# Fitting a minibinder to the ChsH2 zinc ribbon domain

The target, an archaeal ChsH2 rubredoxin-like zinc ribbon domain-containing protein: MNFESELSQGDFYIPECTECMKIVWPPSEFCNHCFGEVLLKKKVIEGKIIEFSRQGDAYFCLVEFEKEIRVMAKILKMPKIGQKVKISECGLINRNYFFHVV

The starting 65-residue minibinder: QEYYRIYEKNAKQYAEEEVNFVKSQIQSQLSDDQKVEIDAEDGKIKKVTIKDKDGNIESVINIDQ

Predicted structure:
Amino acid sequence: MNFESELSQGDFYIPECTECMKIVWPPSEFCNHCFGEVLLKKKVIEGKIIEFSRQGDAYFCLVEFEKEIRVMAKILKMPKIGQKVKISECGLINRNYFFHVV
Amino acid sequence: QEYYRIYEKNAKQYAEEEVNFVKSQIQSQLSDDQKVEIDAEDGKIKKVTIKDKDGNIESVINIDQ
């Protein structure tokens, strides 16, 4: 199970080390703390808006998942700080990550 | 000296990978004419700025710790 492969199928999983139980972010196959094996443990759907800025007809936003992981995502309607959002789409485009939330 | 050089190279590569990871999350949503600038301090990303083709600031996200 590979993070990029699962993400391309629309599934956002949190990579976690099996030895030290720490979240590995950015994603990697081995833990950068203890070199333990990393597995895709939990599929993540809901996050919280931390910051945002208008970009064209939409908004870029910083979204926090599991109180620890932050990604840059796109949302169409103007959000509010602290707003709960769900991943509507995710994957890779031209080897670049994308996250859309609603 | 050789071990130190290898360590220094790996540290630079890791920092670049973190910046590139954040940049990739934004770049997928931009046109080829737009530029993403990432400000980092002590290896931590502090600000993300999006500029148009003329260098005008379009968006800024401040990432506090």
């Amino acid at each position: 199970m590979n993070f990029e492969s699962e993400l391309s199928q629309g599934d956002f999983y949190i990579p976690e080390c099996t030895e030290c139980m720490k979240i590995v972010w950015p994603p990697s196959e081995f833990c950068n703390h203890c070199f333990g094996e990393v597995l895709l443990k939990k599929k993540v759907i809901e996050g919280k808006i931390i910051e945002f800025s208008r970009q064209g007809d939409a908004y870029f936003c910083l979204v926090e998942f599991e109180k620890e992981i932050r990604v840059m995502a796109k949302i169409l309607k103007m959000p509010k700080i602290g707003q709960k959002v769900k991943i509507s789409e995710c994957g890779l485009i031209n080897r670049n990550y994308f996250f859309h939330v609603v | 000296q050789e071990y130190y050089r290898i360590y220094e190279k790996n540290a630079k590569q890791y920092a670049e990978e973190e910046v590139n990871f954040v940049k990739s999350q934004i770049q997928s949503q931009l046109s080829d004419d737009q530029k993403v600038e990432i400000d980092a301090e002590d290896g931590k990303i502090k600000k993300v700025t999006i500029k148009d083709k003329d260098g005008n600031i379009e968006s800024v996200i401040n990432i506090d710790q």

The site was mostly β-sheet, with target F60 and M72 in the middle and the W25–P27 loop to one side. The binder laid its helix across that loop, M72 and target N96–F99, while its third strand paired with the target backbone at S53. All structures and outcomes here came from a prediction model, and real binding may differ.

## The helix and the paired strand

The first variant swapped Y to H at position 14, I to V at 50 and V to S at 60. The target was predicted to find it a tighter partner than the start. H14 grazed the target loop much as tyrosine had, V50 still touched target Q55 and F60, and S60 kept the backbone hydrogen bond to target S53. These similar contacts hardly explained the gain, but it became the current lead.

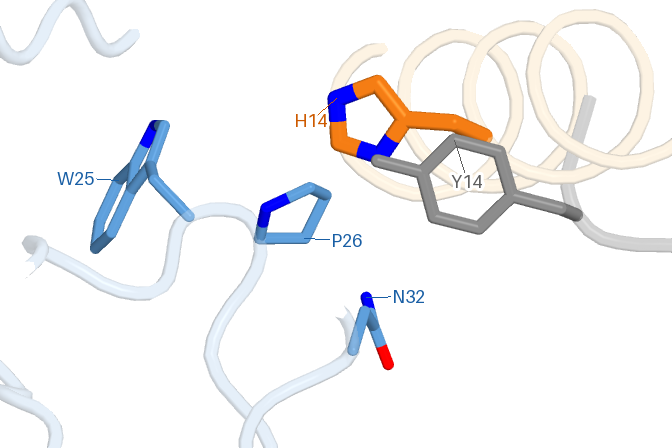
Y to H at 14 near target W25, P26 and N32, with the old side chain gray, the new one orange and target residues blue. Only one of the repeated predictions is pictured each time, with dashes for its possible hydrogen bonds; some don't hold up in repeat predictions, and the text doesn't count them.

Swapping H to E at 14, L to K at 30 and Q to I at 65 was predicted to be detrimental. E14 settled against target N32 but left W25 and P26, and K30 only brushed target F60, where leucine had rested. A new backbone hydrogen bond from I65 to target R70 apparently did not compensate.

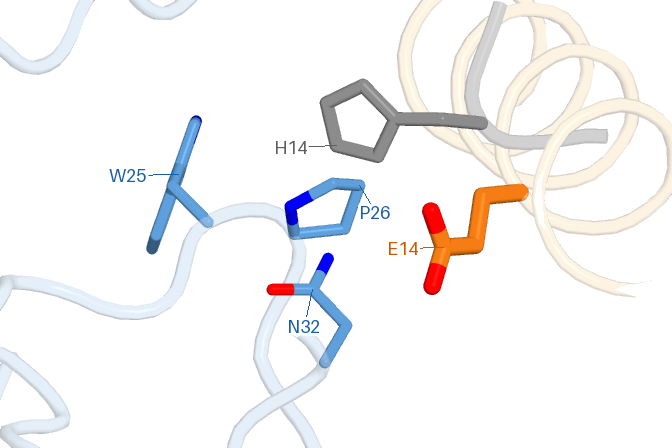
H to E at 14, with target W25, P26 and N32.

With F to Y at 21, E to F at 58 and S to E at 60, the binder was expected to bind far less avidly. The model could not place it reliably. F21 had nestled among target W25, P26, P27 and Y97, where a hydroxyl might fit poorly, and phenylalanine could not replace E58's hydrogen bond to target Q55.

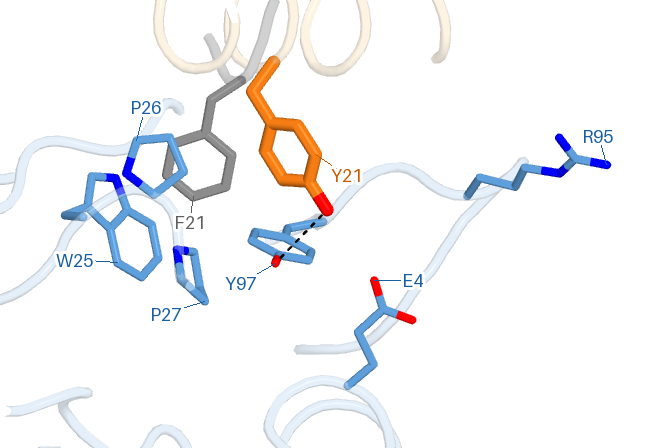
F to Y at 21, with target W25, P26, P27 and Y97.

Swapping L to K at 30, E to K at 58 and I to N at 61 made a much looser predicted partner, again without a dependable placement. I61 had lain against target F52, F60 and M72, a greasy patch that would poorly repay burying an amide, though either lysine could have contributed.

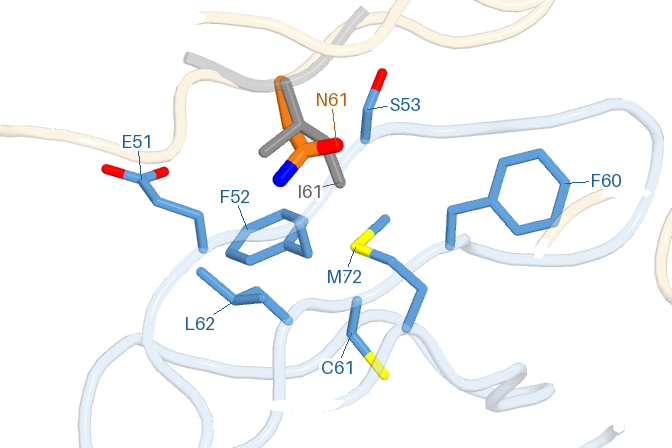
I to N at 61, laid onto the earlier pose, with target F52, F60 and M72.

## Around target F60 and M72

Swapping E to M at 17, I to M at 26 and Q to R at 27 was predicted to be beneficial. M17 skimmed the target loop, M26 kept isoleucine's contacts with target F60 and M72, and R27 leaned on target N96, which glutamine had scarcely reached. Longer side chains may have filled the interface better, and all three were carried forward.

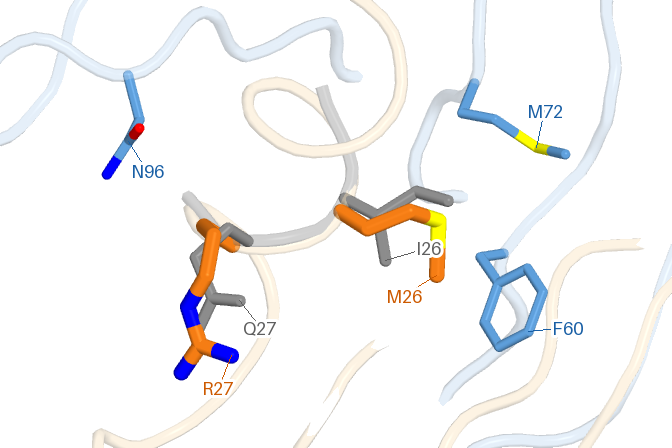
I to M at 26 and Q to R at 27, with target F60, M72 and N96.

With R to Q at 27, L to R at 30 and I to A at 61, the binder was expected to hold on far less well. No trustworthy complex emerged. Alanine probably left a hollow over target F52, F60 and M72, while the other swaps altered residues touching target N96 and Q55.

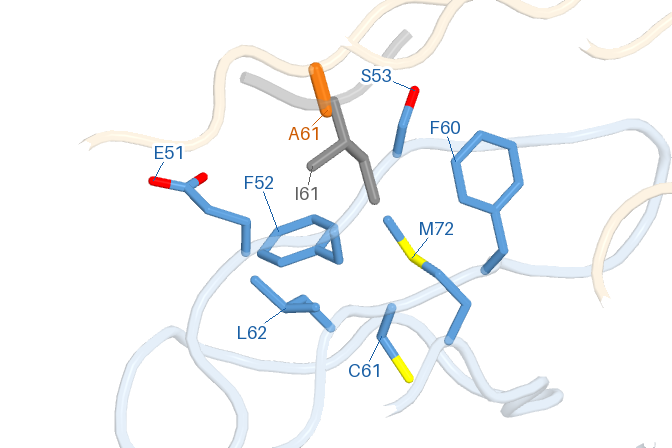
I to A at 61, laid onto the earlier pose, with target F52, F60 and M72.

After H to L at 14, Q to V at 25 and Q to M at 29, the target was predicted to find a looser partner. M29 extended its contacts from target K74 to F60 and A73. However, hydrogen bonds to the target backbone disappeared, from H14 to W25 and from Q25 to M72, and the hydrocarbon replacements could not remake them.

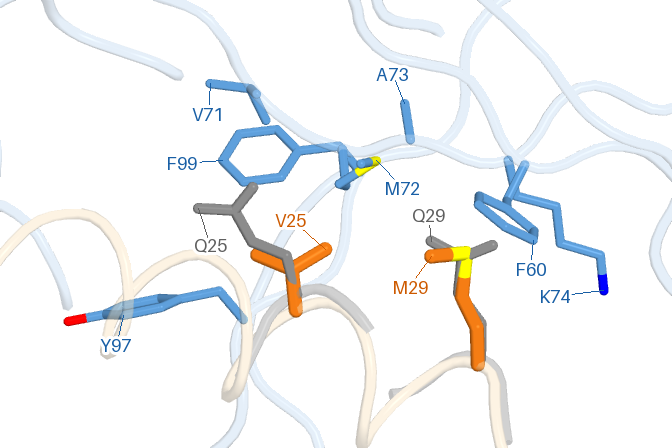
Q to V at 25 and Q to M at 29, with target F60, M72, K74 and F99.

Swapping Y to R at 7, Q to L at 25 and S to D at 60 was predicted to be strongly detrimental. R7 hardly met the target, and D60 kept the strand pairing. L25 fitted against target V71, M72, Y97 and F99 but lacked the hydrogen bond to M72, suggesting that this hydrophobic spot also needed a polar tip.

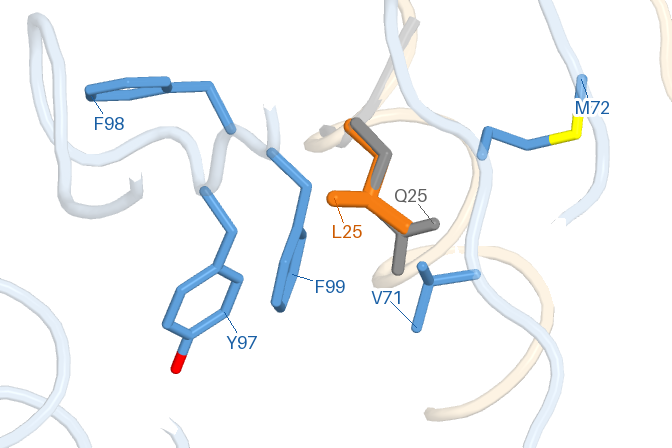
Q to L at 25, with target V71, M72, Y97 and F99.

## Target K74 and its surroundings

With Q to E at 29, N to S at 62 and I to K at 63, the binder was expected to bind less avidly. E29 gained a salt bridge to target K74 and a hydrogen bond to H100, while position 62 stayed peripheral. K63 gave up isoleucine's contact with target L62 and sat near target R70, a plausible source of repulsion.

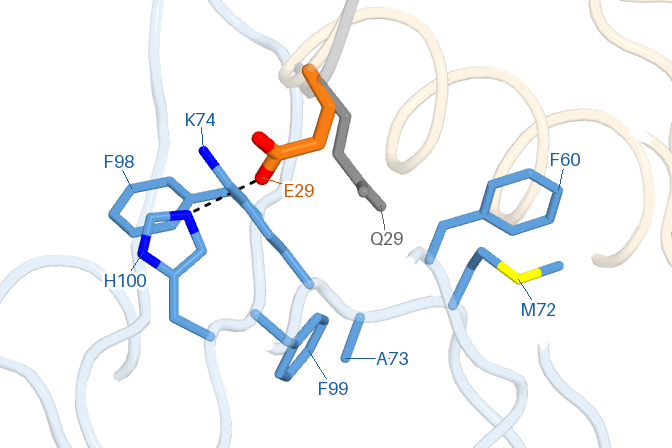
Q to E at 29, with target F60, K74 and H100.

Swapping Y to H at 3, Q to E at 29 and L to R at 30 gave a far looser predicted partner. Position 3 stayed off the interface, and R30 loosened leucine's contact with target Q55. E29 formed the same salt bridge, which may have earned little after the cost of stripping water from both charges.

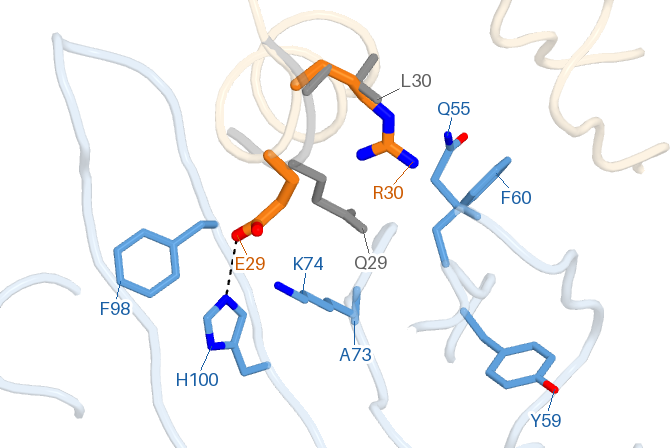
Q to E at 29 and L to R at 30, with target Q55, F60 and K74.

## The helix face and target N96 and Y97

Swapping M to W at 17, Q to F at 25 and M to V at 26 was predicted to be very damaging. The model found no convincing arrangement. Phenylalanine could not supply Q25's hydrogen bond, and valine may have fallen short of target F60 and M72.

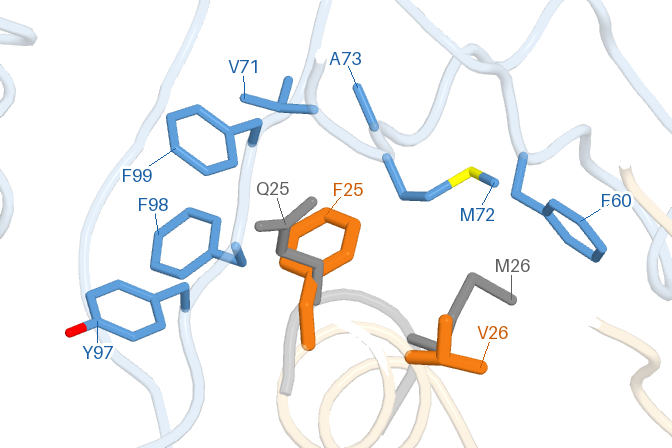
Q to F at 25 and M to V at 26, laid onto the earlier pose, with target F60, M72 and F99.

With E to W at 18, S to D at 24 and L to H at 30, the binder was expected to bind much less avidly. Its position was again uncertain. S24 had hydrogen-bonded to target N96 and the Y97 backbone, and aspartate has no hydroxyl to donate, though the swaps beside target P26 and Q55 might share the blame.

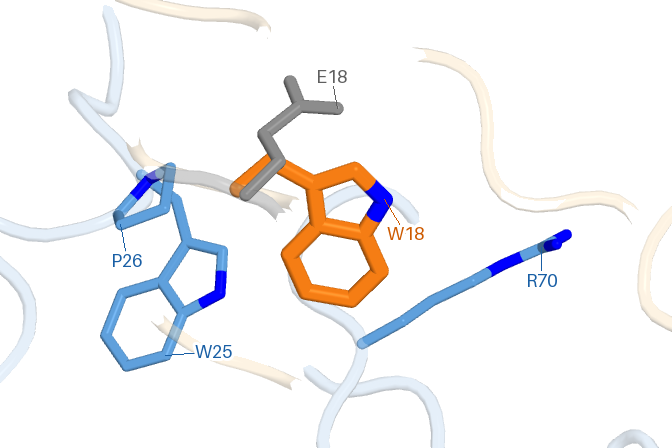
E to W at 18, with target W25, P26 and R70.

Given S to F at 24, S to H at 60 and I to M at 63, the target was predicted to find a looser partner. H60 preserved the strand pairing, and M63 added contacts with target M72 and R70. F24 lay against target Y97 with a backbone hydrogen bond but lost the one to N96, perhaps the costlier change.

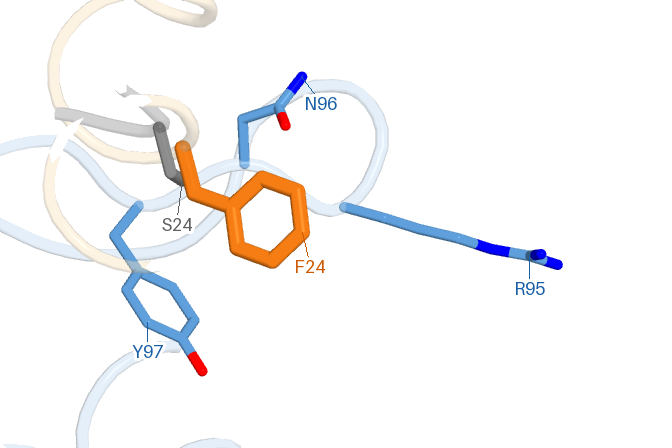
S to F at 24, with target R95, N96 and Y97.

## The end of the helix

Swapping I to L at 6, Q to M at 29 and Q to K at 34 was predicted to be roughly neutral. M29 spread over target F60, M72, A73 and K74, while L6 and K34 made no lasting contact. The extra contacts brought no net gain, so the current lead stood.

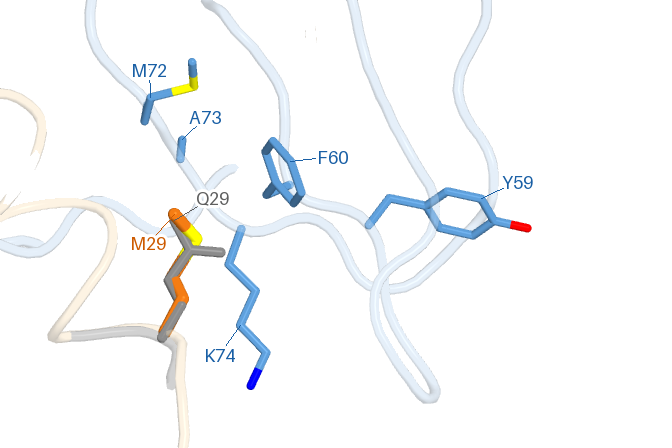
Q to M at 29, with target F60, M72, A73 and K74.

With S to T at 24, Q to E at 29 and Q to I at 34, the binder was expected to bind far less avidly. It could not be placed with any certainty. Threonine's methyl may have crowded target N96 and Y97, but glutamate at 29 had also appeared in two earlier setbacks.

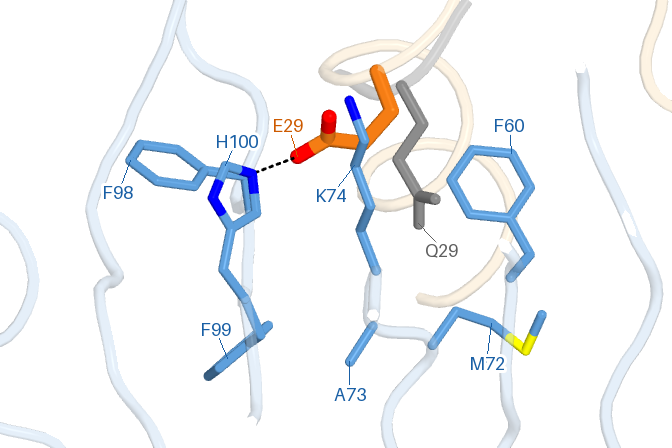
Q to E at 29, with target F60, K74 and H100.

Swapping Q to I at 29, K to S at 35 and I to V at 63 made a tighter predicted partner. S35 stayed clear of the target and V63 still met target L62. I29 traded target K74 for Q55, F60, M72 and A73, a largely nonpolar surface that plausibly suited it. This became the current lead.

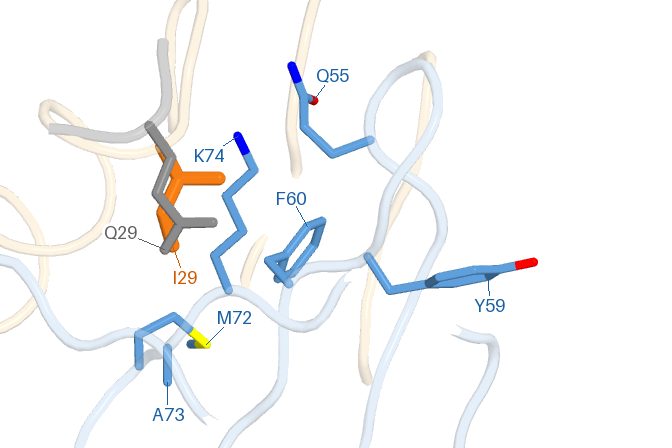
Q to I at 29, with target Q55, F60, M72 and A73.

Swapping S to E at 24, Q to M at 25 and V to T at 63 was predicted to be strongly detrimental. T63 kept its contact with target L62, and M25 touched more target residues than glutamine had. Yet the hydrogen bonds from binder positions 24 and 25 to target N96, Y97 and M72 all vanished, the likeliest explanation.

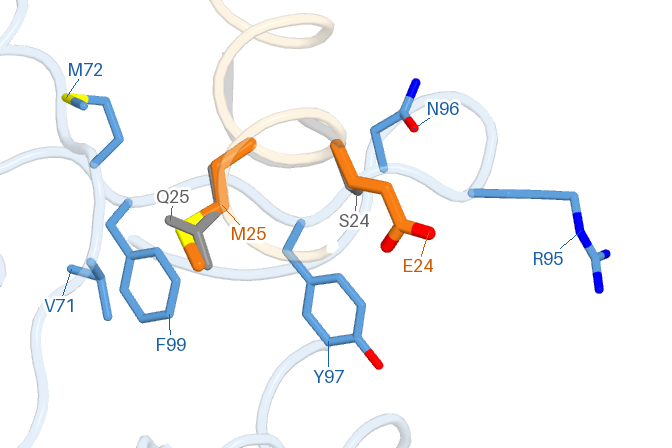
Q to M at 25 and S to E at 24, with target M72, N96 and Y97.

## The third strand against the target sheet

With F to L at 21, S to E at 31 and I to V at 61, the binder was expected to bind less avidly. Position 31 remained marginal, but L21 no longer reached target P27, nor V61 target M72. Both smaller side chains probably left space unfilled.

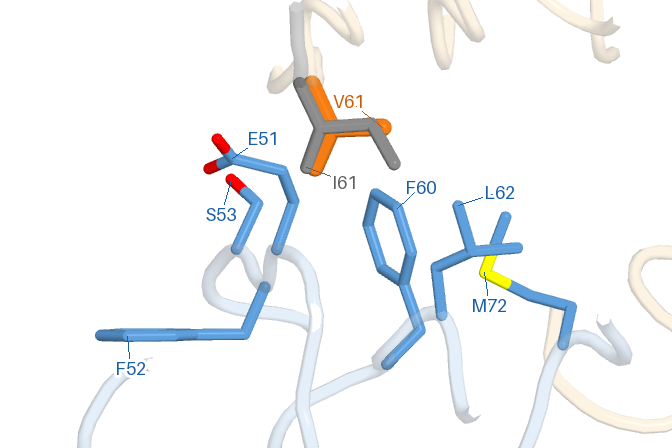
I to V at 61, with target F52, F60 and M72.

After E to F at 18, Q to V at 34 and I to M at 61, the target was predicted to find a tighter partner. F18 put a ring against target P26 in place of a charged side chain, while V34 gave up a hydrogen bond to target Q55. M61 kept isoleucine's contacts and added target L62. Better nonpolar coverage may explain the gain, and all three swaps were kept.

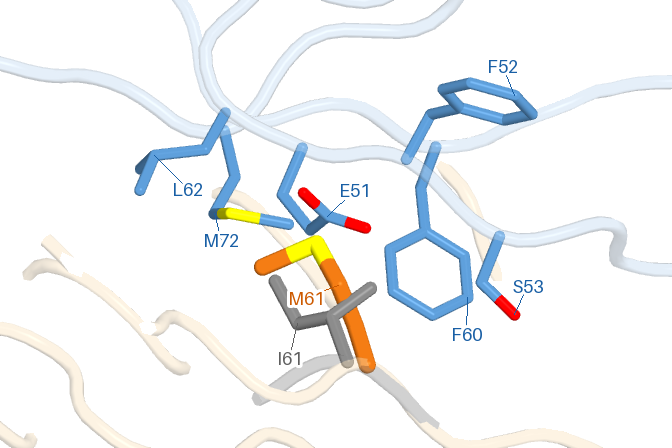
I to M at 61, with target F52, F60, L62 and M72.

## What this target wants

That last variant was the best overall, with a confidently modelled interface and far better predicted binding than the start.

Its sequence: QEYYRIYEKNAKQHAEMFVNFVKSQMRSILSDDVSVEIDAEDGKIKKVTVKDKDGNIESSMNVDQ

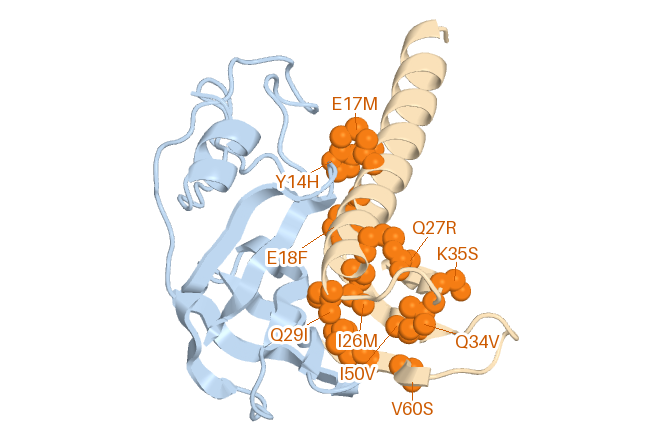
The final complex, with the target pale blue, the binder pale orange and side chains that differ from the start as orange spheres.

Because swaps came in threes, individual preferences remain inferences. The predictions favored hydrophobic cover for target F60 and M72, supplied by binder M26, I29 and a long side chain at 61, ideally methionine. They also favored phenylalanines at 18 and 21 against the target's W25–P27 loop, a nonpolar residue at 63 on target L62, and strand pairing at target S53.

The polar anchors were binder Q25, bonded to the target M72 backbone, and S24, bonded to target N96 and Y97. Every variant replacing either fared worse, as did those replacing L30. The predictions also argued against a small or polar residue at 61, lysine at 63 beside target R70, and glutamate at 29, despite its salt bridge.